Scientist: The target is a SKP1-like protein from Vitis: MSTSQKILKLKSRDDVIFEVSEAAAFQSGMIKNMLKDDGADDAIHIVEVEKRDVIPILEVDGRFLAMVIEYWNKHLSEKASEDEIKRWDVEFVNKDQSLLYHLIMAANYLDTPGLIELLCWRVAEMIKGRKPEEIRQTFNIKNDFSPEDEAEIYKQYAWAFE

The starting design is a 93-residue minibinder: DDDDEFEEALLVLLQLVAKIFRIIKNDDDDVDPEQQIRLAVRLLRRLVQEYAEDYYKKVARDDDDDDGDISDDDKEKIKEIENALIRALIKLL

Predicted complex (target, then binder):
């Protein structure tokens, strides 16, 4: 039996308010540390959070905070098997590049390790088995390095092909 | 020419992570640089390791002594490539 007894209010950078269970939000190392740090002052910390009504998430827009919360809620589910969660994860990160990059930022800011690993996996899957030209085309990569910078970078690992 | 293509791919992976890192930095004015660098290094290491393992497994298919696993020598080469590219990434910020 799992009950979500405590509800937190999170406010995004653009002032959107989300209600999320404390259990789901504890997947965020940032929020977890905010609520459970300093054993000597636990009562004071709890009172300050409750009096505020709202926990500001200063660096994450509501669109992306909503997606991180969706991940938290799915991974809190006690009824889903590991295989069902893996299939959900694959579909969840099947997003365009702009969304993926913003989710990486949001997951990192919120310190959500499972989501960071999932997002890194997705990027790796997009390059798997592809040639350099295909990767450049997929990610719209422009060569930002001068010829001198490229030569210096190649020099650092050229020995591996001698 | 597979070696030339592999070398170019490593440069492309570095450019990809640098692009992602620049996108993140542009959208966030008050970013902890250490946290950003750790994220960028984590992503680059994952990409290089998976790409290089695939490359060396294909090259190792001429050796019938093992199950198609990469050699310890190749694993050491991959690790050294990772470290070299991470050093380059850190210079880029």
């Amino acid at each position: 039996m799992s009950t979500s007894q405590k509800i937190l209010k999170l406010k995004s950078r653009d002032d959107v308010i989300f209600e999320v269970s404390e259990a789901a939000a504890f997947q965020s190392g940032m929020i977890k540390n905010m609520l459970k740090d300093d054993g000597a002052d636990d009562a004071i910390h709890i009172v300050e959070v409750e009096k505020r009504d709202v926990i500001p998430i200063l660096e994450v827009d509501g669109r992306f905070l909503a997606m991180v919360i969706e991940y938290w809620n799915k991974h809190l589910s006690e009824k889903a098997s590991e295989d069902e969660i893996k299939r959900w994860d694959v579909e969840f990160v099947n997003k365009d590049q702009s969304l993926l990059y913003h989710l990486i930022m949001a997951a990192n800011y919120l310190d959500t390790p499972g989501l960071i690993e999932l997002l890194c996996w997705r990027v790796a899957e997009m390059i798997k088995g592809r040639k350099p030209e295909e990767i450049r085309q997929t990610f719209n990569i422009k060569n930002d390095f001068s010829p001198e910078d490229e030569a210096e970078i190649y020099k650092q690992y050229a020995w591996a092909f001698e | 020419d597979d070696d030339d293509e592999f070398e170019e791919a490593l440069l492309v992976l570095l450019q990809l992570v640098a692009k992602i890192f620049r996108i993140i930095k542009n959208d966030d004015d008050d970013v902890d640089p250490e946290q950003q660098i750790r994220l960028a290094v984590r992503l680059l290491r994952r990409l290089v390791q998976e790409y290089a393992e695939d490359y060396y497994k294909k090259v190792a298919r001429d050796d019938d002594d093992d199950d198609g696993d990469i050699s310890d020598d190749d694993k050491e080469k991959i690790k050294e490539i990772e470290n070299a590219l991470i050093r380059a990434l850190i210079k880029l910020l």

How does it sit?

Colleague: Its first helix runs along a largely hydrophobic target surface from Tyr101 to Phe161. The second lies against target Asn108 through Ile127, and the third meets Phe145 and Ile153 through Ala160. All structures and outcomes here are computed estimates that would need experiments to confirm.

Scientist: Take valine in place of binder Phe6, phenylalanine in place of Leu11 and Lys77, and glycine in place of Leu92.

Colleague: Phe6 touches target Phe161, Leu11 meets Glu150 and Ile153, Lys77 grazes Ala160, and Leu92 meets Phe145. This step is strongly disfavored by the calculation. Phe11 reaches Tyr154, but Val6 and Gly92 lose contact, so shrinking them may sacrifice hydrophobic packing.

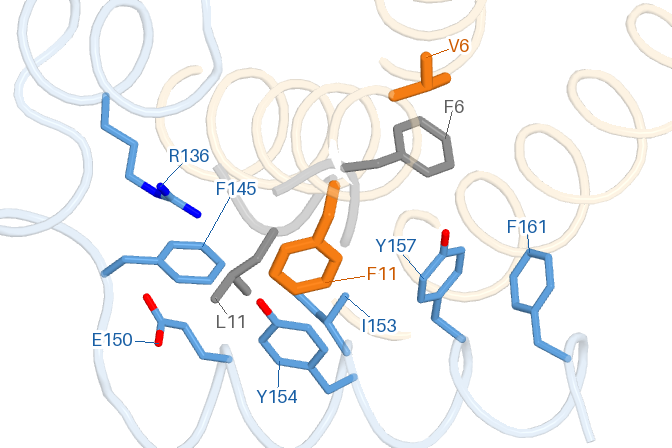
Phenylalanine in place of Leu11 and valine in place of Phe6 near target Ile153, Tyr154 and Phe161, with old side chains gray, new ones orange and target residues blue. Throughout, dashed lines are the polar contacts of just the one model drawn; the text follows the consensus of the predictions, so the two can differ.

Scientist: What about aspartate in place of Tyr51 and phenylalanine in place of Ile81?

Colleague: Tyr51 rests on target Ile127 and hydrogen-bonds to Arg130's backbone, while Ile81 touches Ala160. The calculation strongly disfavors the pair, finding no reliable placement. A short, charged aspartate probably cannot do tyrosine's job, though Phe81 could also crowd the interface.

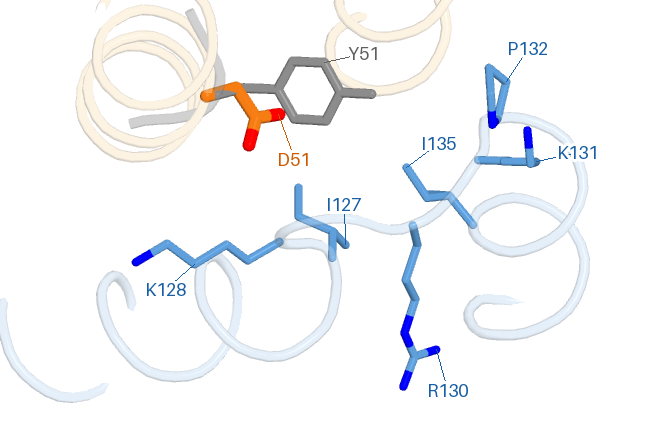
Aspartate in place of Tyr51 near target Ile127 and Arg130.

Scientist: And glycine in place of Ala9, phenylalanine in place of Leu16, isoleucine in place of Leu47 and tryptophan in place of Tyr51?

Colleague: Ala9 touches target Pro132; Leu16, Phe139 and Ile141; Leu47, Val123, Ala124 and Ile127. Tyr51 sits as before. The calculation sees little difference, so the start remains the running best. Phe16 adds Val123 and Ile127, and Trp51 keeps the backbone bond, suggesting room for aromatics at both.

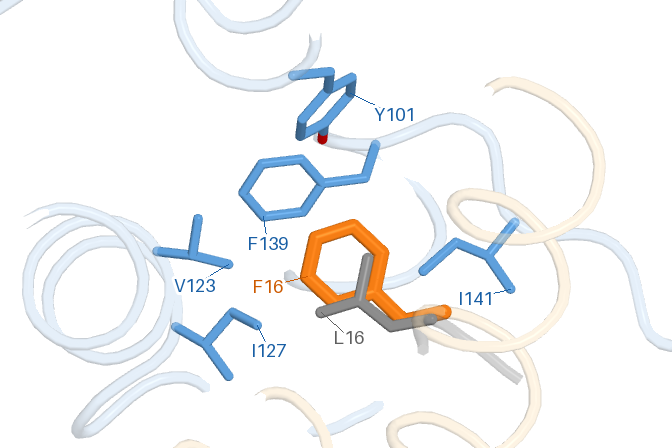
Phenylalanine in place of Leu16 among target Val123, Ile127, Phe139 and Ile141.

Scientist: Suppose we put lysine in place of Leu16, tyrosine in place of Arg22, isoleucine in place of Leu47 and glutamine in place of Glu50.

Colleague: The leucines occupy those same hydrophobic patches, Arg22 pairs with target Asp144, and Glu50 lies near the like-charged Glu125. The step is heavily disfavored, and the binder's position becomes uncertain. Burying lysine's charge at 16 is a plausible cause, though not isolated.

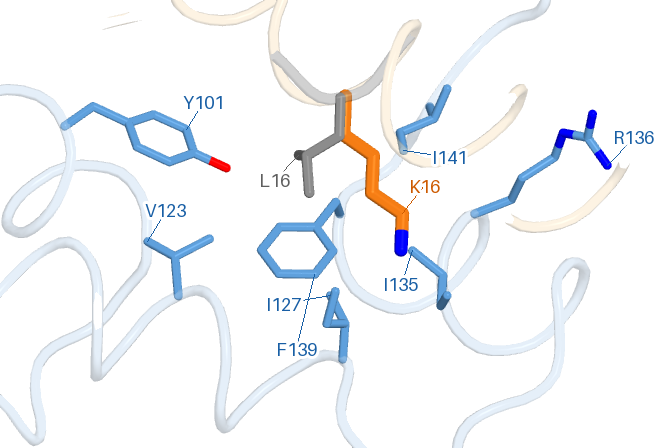
Lysine in place of Leu16, laid onto the earlier pose, near target Phe139 and Ile141.

Scientist: How about aspartate in place of Glu5, phenylalanine in place of Asp27, lysine in place of Asp30 and arginine in place of Leu92?

Colleague: Glu5 touches target Lys131 and Pro132, Asp27 hydrogen-bonds to His102, Asp30 sits near Glu59, and Leu92 meets Phe145. Favored by the calculation, this becomes the running best. Phe27 covers Tyr101, His102 and Met105, while Arg92 keeps Phe145 and pairs with Asp144. Added packing and less repulsion near Glu59 may both help.

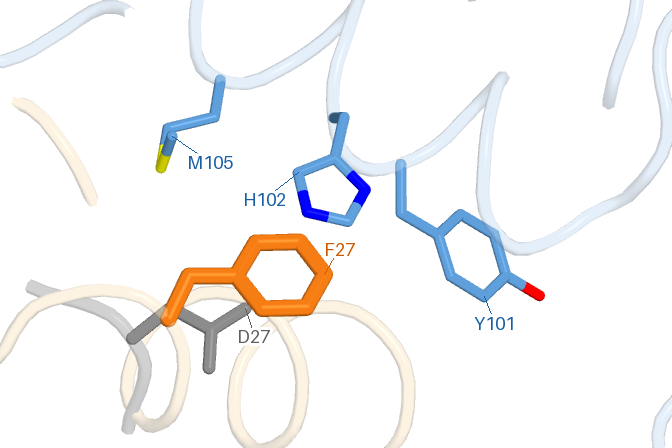
Phenylalanine in place of Asp27 beside target Tyr101, His102 and Met105.

Scientist: What of tyrosine in place of both Gln35 and Leu43?

Colleague: Gln35 touches target Asn108, and Leu43 sits against Cys120 and Val123. The calculation disfavors this. Tyr43 bonds to Ile116's backbone but gives up Val123, and Tyr35 leaves Asn108. The rings may be too bulky here.

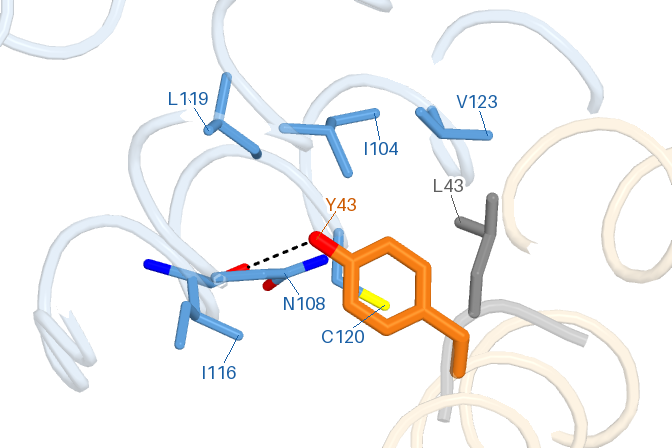
Tyrosine in place of Leu43 near target Ile116, Cys120 and Val123.

Scientist: Then valine in place of Asp29 and threonine in place of Arg42?

Colleague: Asp29, in a loop, has no lasting contact; Arg42 touches target Ile116 and pairs with Glu117. This pair is favored by the calculation and carried forward. Val29 settles against Glu59 and Met105, while Thr42 only brushes the target. The loop's new packing may outweigh the lost salt bridge.

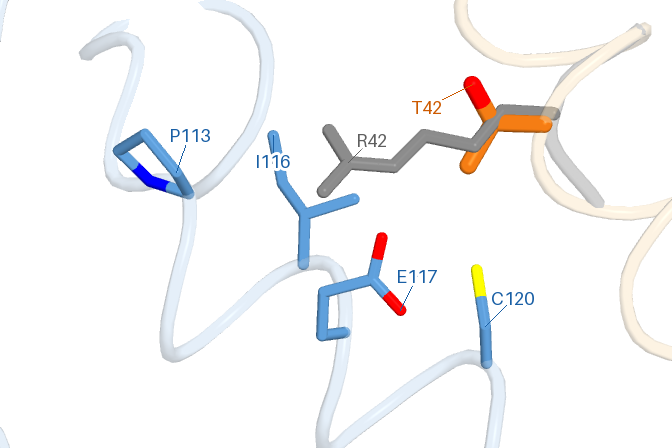
Threonine in place of Arg42 near target Glu117 and Cys120.

Scientist: Consider isoleucine in place of Phe27, lysine in place of Gln35 and Asp62, and valine in place of Arg46.

Colleague: Phe27 covers target Tyr101, His102 and Met105, and Gln35 bonds to Asn108's backbone. Arg46 pairs with Glu117 and touches Cys120 and Trp121; Asp62 has no partner. The result is about even, so nothing is kept. Ile27 covers the same patch, suggesting a ring is optional, and Val46 retains only Cys120.

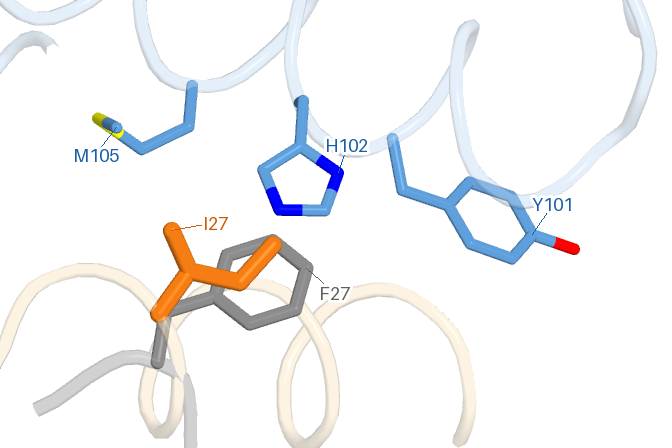
Isoleucine in place of Phe27 beside target Tyr101, His102 and Met105.

Scientist: And leucine in place of Glu7, phenylalanine in place of Val12 and Leu14, and glutamine in place of Arg87?

Colleague: Glu7 touches target Phe161; Val12, Pro132, Ile135 and Arg136; Leu14, Phe145. Arg87 hydrogen-bonds to Gln156. The calculation disfavors these by a wide margin. Gln87 loses its partner, and binder positions 5, 9 and 12 all leave Pro132, perhaps because the larger side chains displace the first helix.

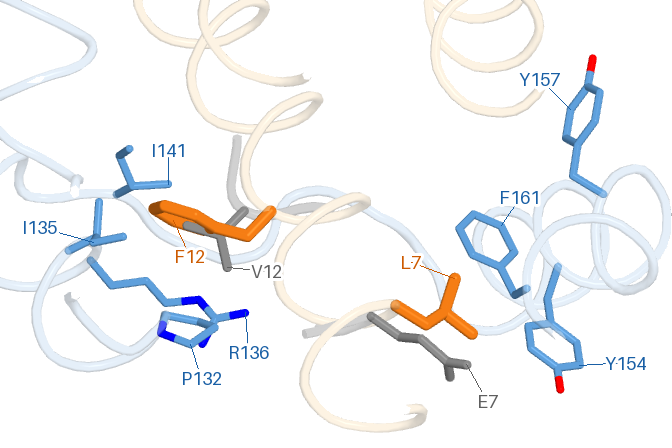
Phenylalanine in place of Val12 and leucine in place of Glu7 near target Pro132, Ile135 and Phe161.

Scientist: What about leucine in place of Ala9, alanine in place of Val29, arginine in place of Glu80 and tyrosine in place of Arg87?

Colleague: In order, the old residues meet target Pro132, Glu59 and Met105, Trp159, and Gln156. This is strongly disfavored. Arg80 still touches Trp159, but Ala29 loses contact and Leu9 and Tyr87 merely graze the target. Lost loop packing and crowding near Pro132 could both contribute.

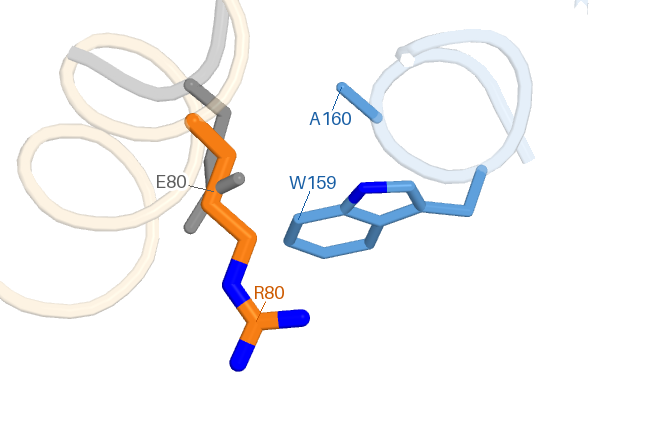
Arginine in place of Glu80 near target Trp159 and Ala160.

Scientist: Isoleucine in place of Leu11, with methionine in place of Gln36?

Colleague: Leu11 rests on target Phe145 and Ile153, and Gln36 grazes Asn108. The calculation is indifferent, and the running best stands. Ile11 keeps both partners and adds Glu150, while Met36 still only grazes, so the chemistry seems little changed.

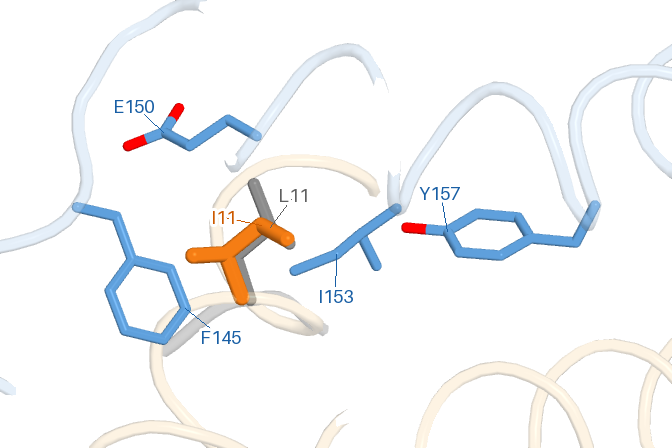
Isoleucine in place of Leu11 near target Phe145, Glu150 and Ile153.

Scientist: Isoleucine in place of Leu16, with phenylalanine in place of Leu47?

Colleague: Leu16 meets target Phe139 and Ile141; Leu47 meets Val123, Ala124 and Ile127. This step is disfavored. Both new residues gain neighbors, but binder Leu43 loses Val123 and Arg46 loses Trp121. Shape may matter more than added contact.

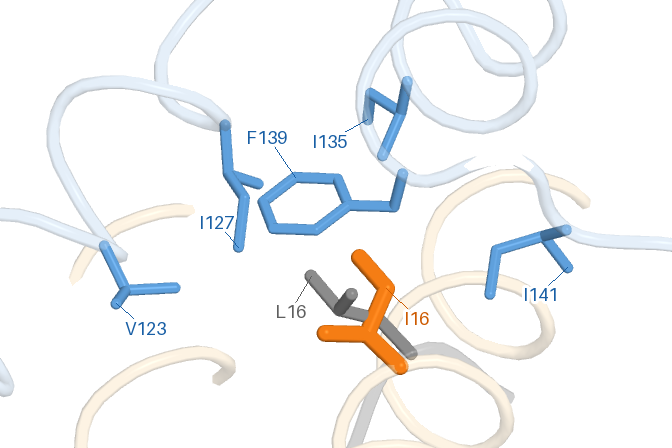
Isoleucine in place of Leu16 among target Ile127, Ile135, Phe139 and Ile141.

Scientist: How do threonine in place of Val12 and phenylalanine in place of Asp54 fare?

Colleague: Val12 lies against target Pro132, Ile135 and Arg136, and Asp54 brushes Lys128 and Gly129. Neither favored nor disfavored, the pair is dropped. Phe54 rests on Gly129. Thr12, roughly valine's size, keeps Ile135 and hydrogen-bonds to Arg136, perhaps offsetting the loss of Pro132.

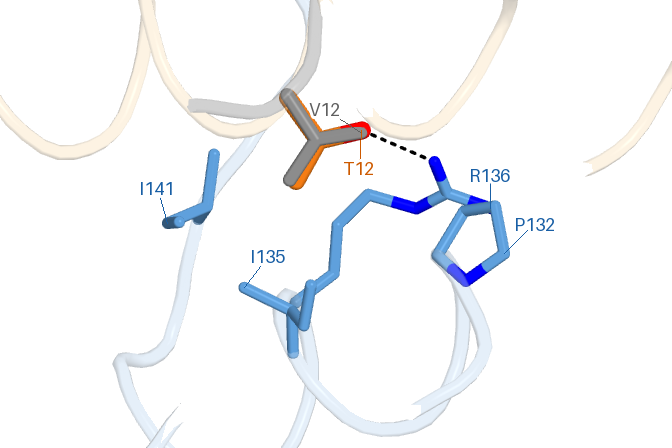
Threonine in place of Val12 near target Ile135 and Arg136.

Scientist: And serine in place of Asp32, lysine in place of Gln35 and Arg87, and alanine in place of Glu80?

Colleague: Asp32 has no partner, Gln35 and Arg87 bond to target Asn108 and Gln156 respectively, and Glu80 touches Trp159. The calculation finds little change, so the running best stays. Lys35 bonds to the backbones of Asn108 and Tyr109, while Lys87 only grazes Gln156. These positions appear tolerant.

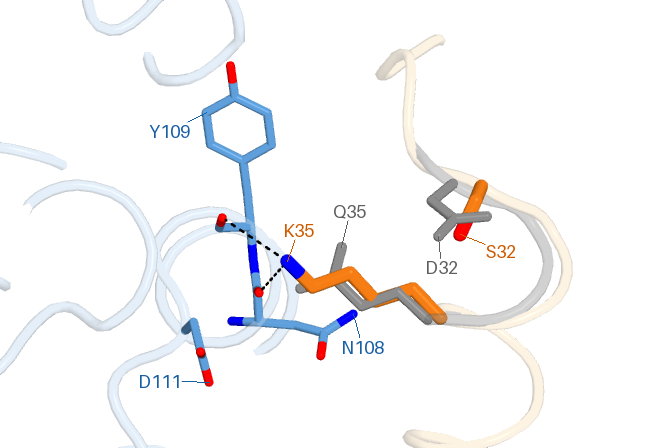
Lysine in place of Gln35 and serine in place of Asp32 near target Asn108 and Tyr109.

Scientist: What about leucine in place of Ala18, methionine in place of Gln36, valine in place of Arg46 and glutamine in place of Ala88?

Colleague: Ala18 lacks a steady contact, Gln36 grazes target Asn108, Arg46 meets Glu117, Cys120 and Trp121, and Ala88 touches Ile153. The calculation favors this step, and it is kept. Leu18 reaches Phe145, Met36 reaches Met105, Gln88 adds Gln156, and Val46 retains Cys120. Met36 and Val46 each appeared in neutral steps, hinting at Leu18 or Gln88, but no swap is isolated.

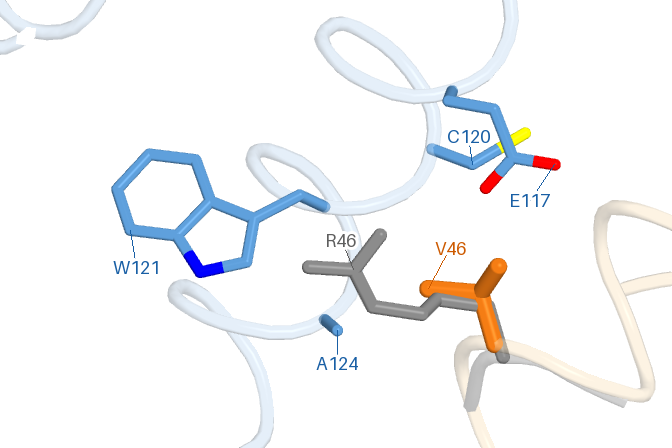
Valine in place of Arg46 near target Glu117, Cys120 and Trp121.

Scientist: Which design is best overall?

Colleague: That one, strongly favored over the start by the calculation: DDDDDFEEALLVLLQLVLKIFRIIKNFDVKVDPEQMIRLAVTLLRVLVQEYAEDYYKKVARDDDDDDGDISDDDKEKIKEIENALIRQLIKRL

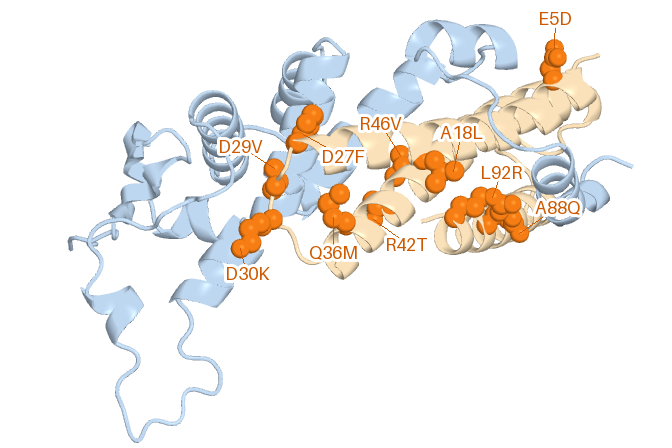
The final complex, with the target pale blue, the binder pale orange and side chains that differ from the start as orange spheres.

Scientist: So what does this target want?

Colleague: The predictions favor a hydrophobic first helix: binder Leu11, Leu14 and Leu18 around target Phe145, Phe6 on Phe161, and leucine or phenylalanine at 16 against Phe139 and Ile141. They favor nonpolar residues at 27 and 29 over Met105, aliphatic ones at 43 and 47 by Val123, and an aromatic at 51 that bonds to Arg130's backbone. The salt bridges to target Glu117 look dispensable. Although the swaps came in groups, the predictions suggest avoiding charge at binder positions 16 and 51, bulk at 9, 12, 43 and 47, and shrinking 6, 29 or 92.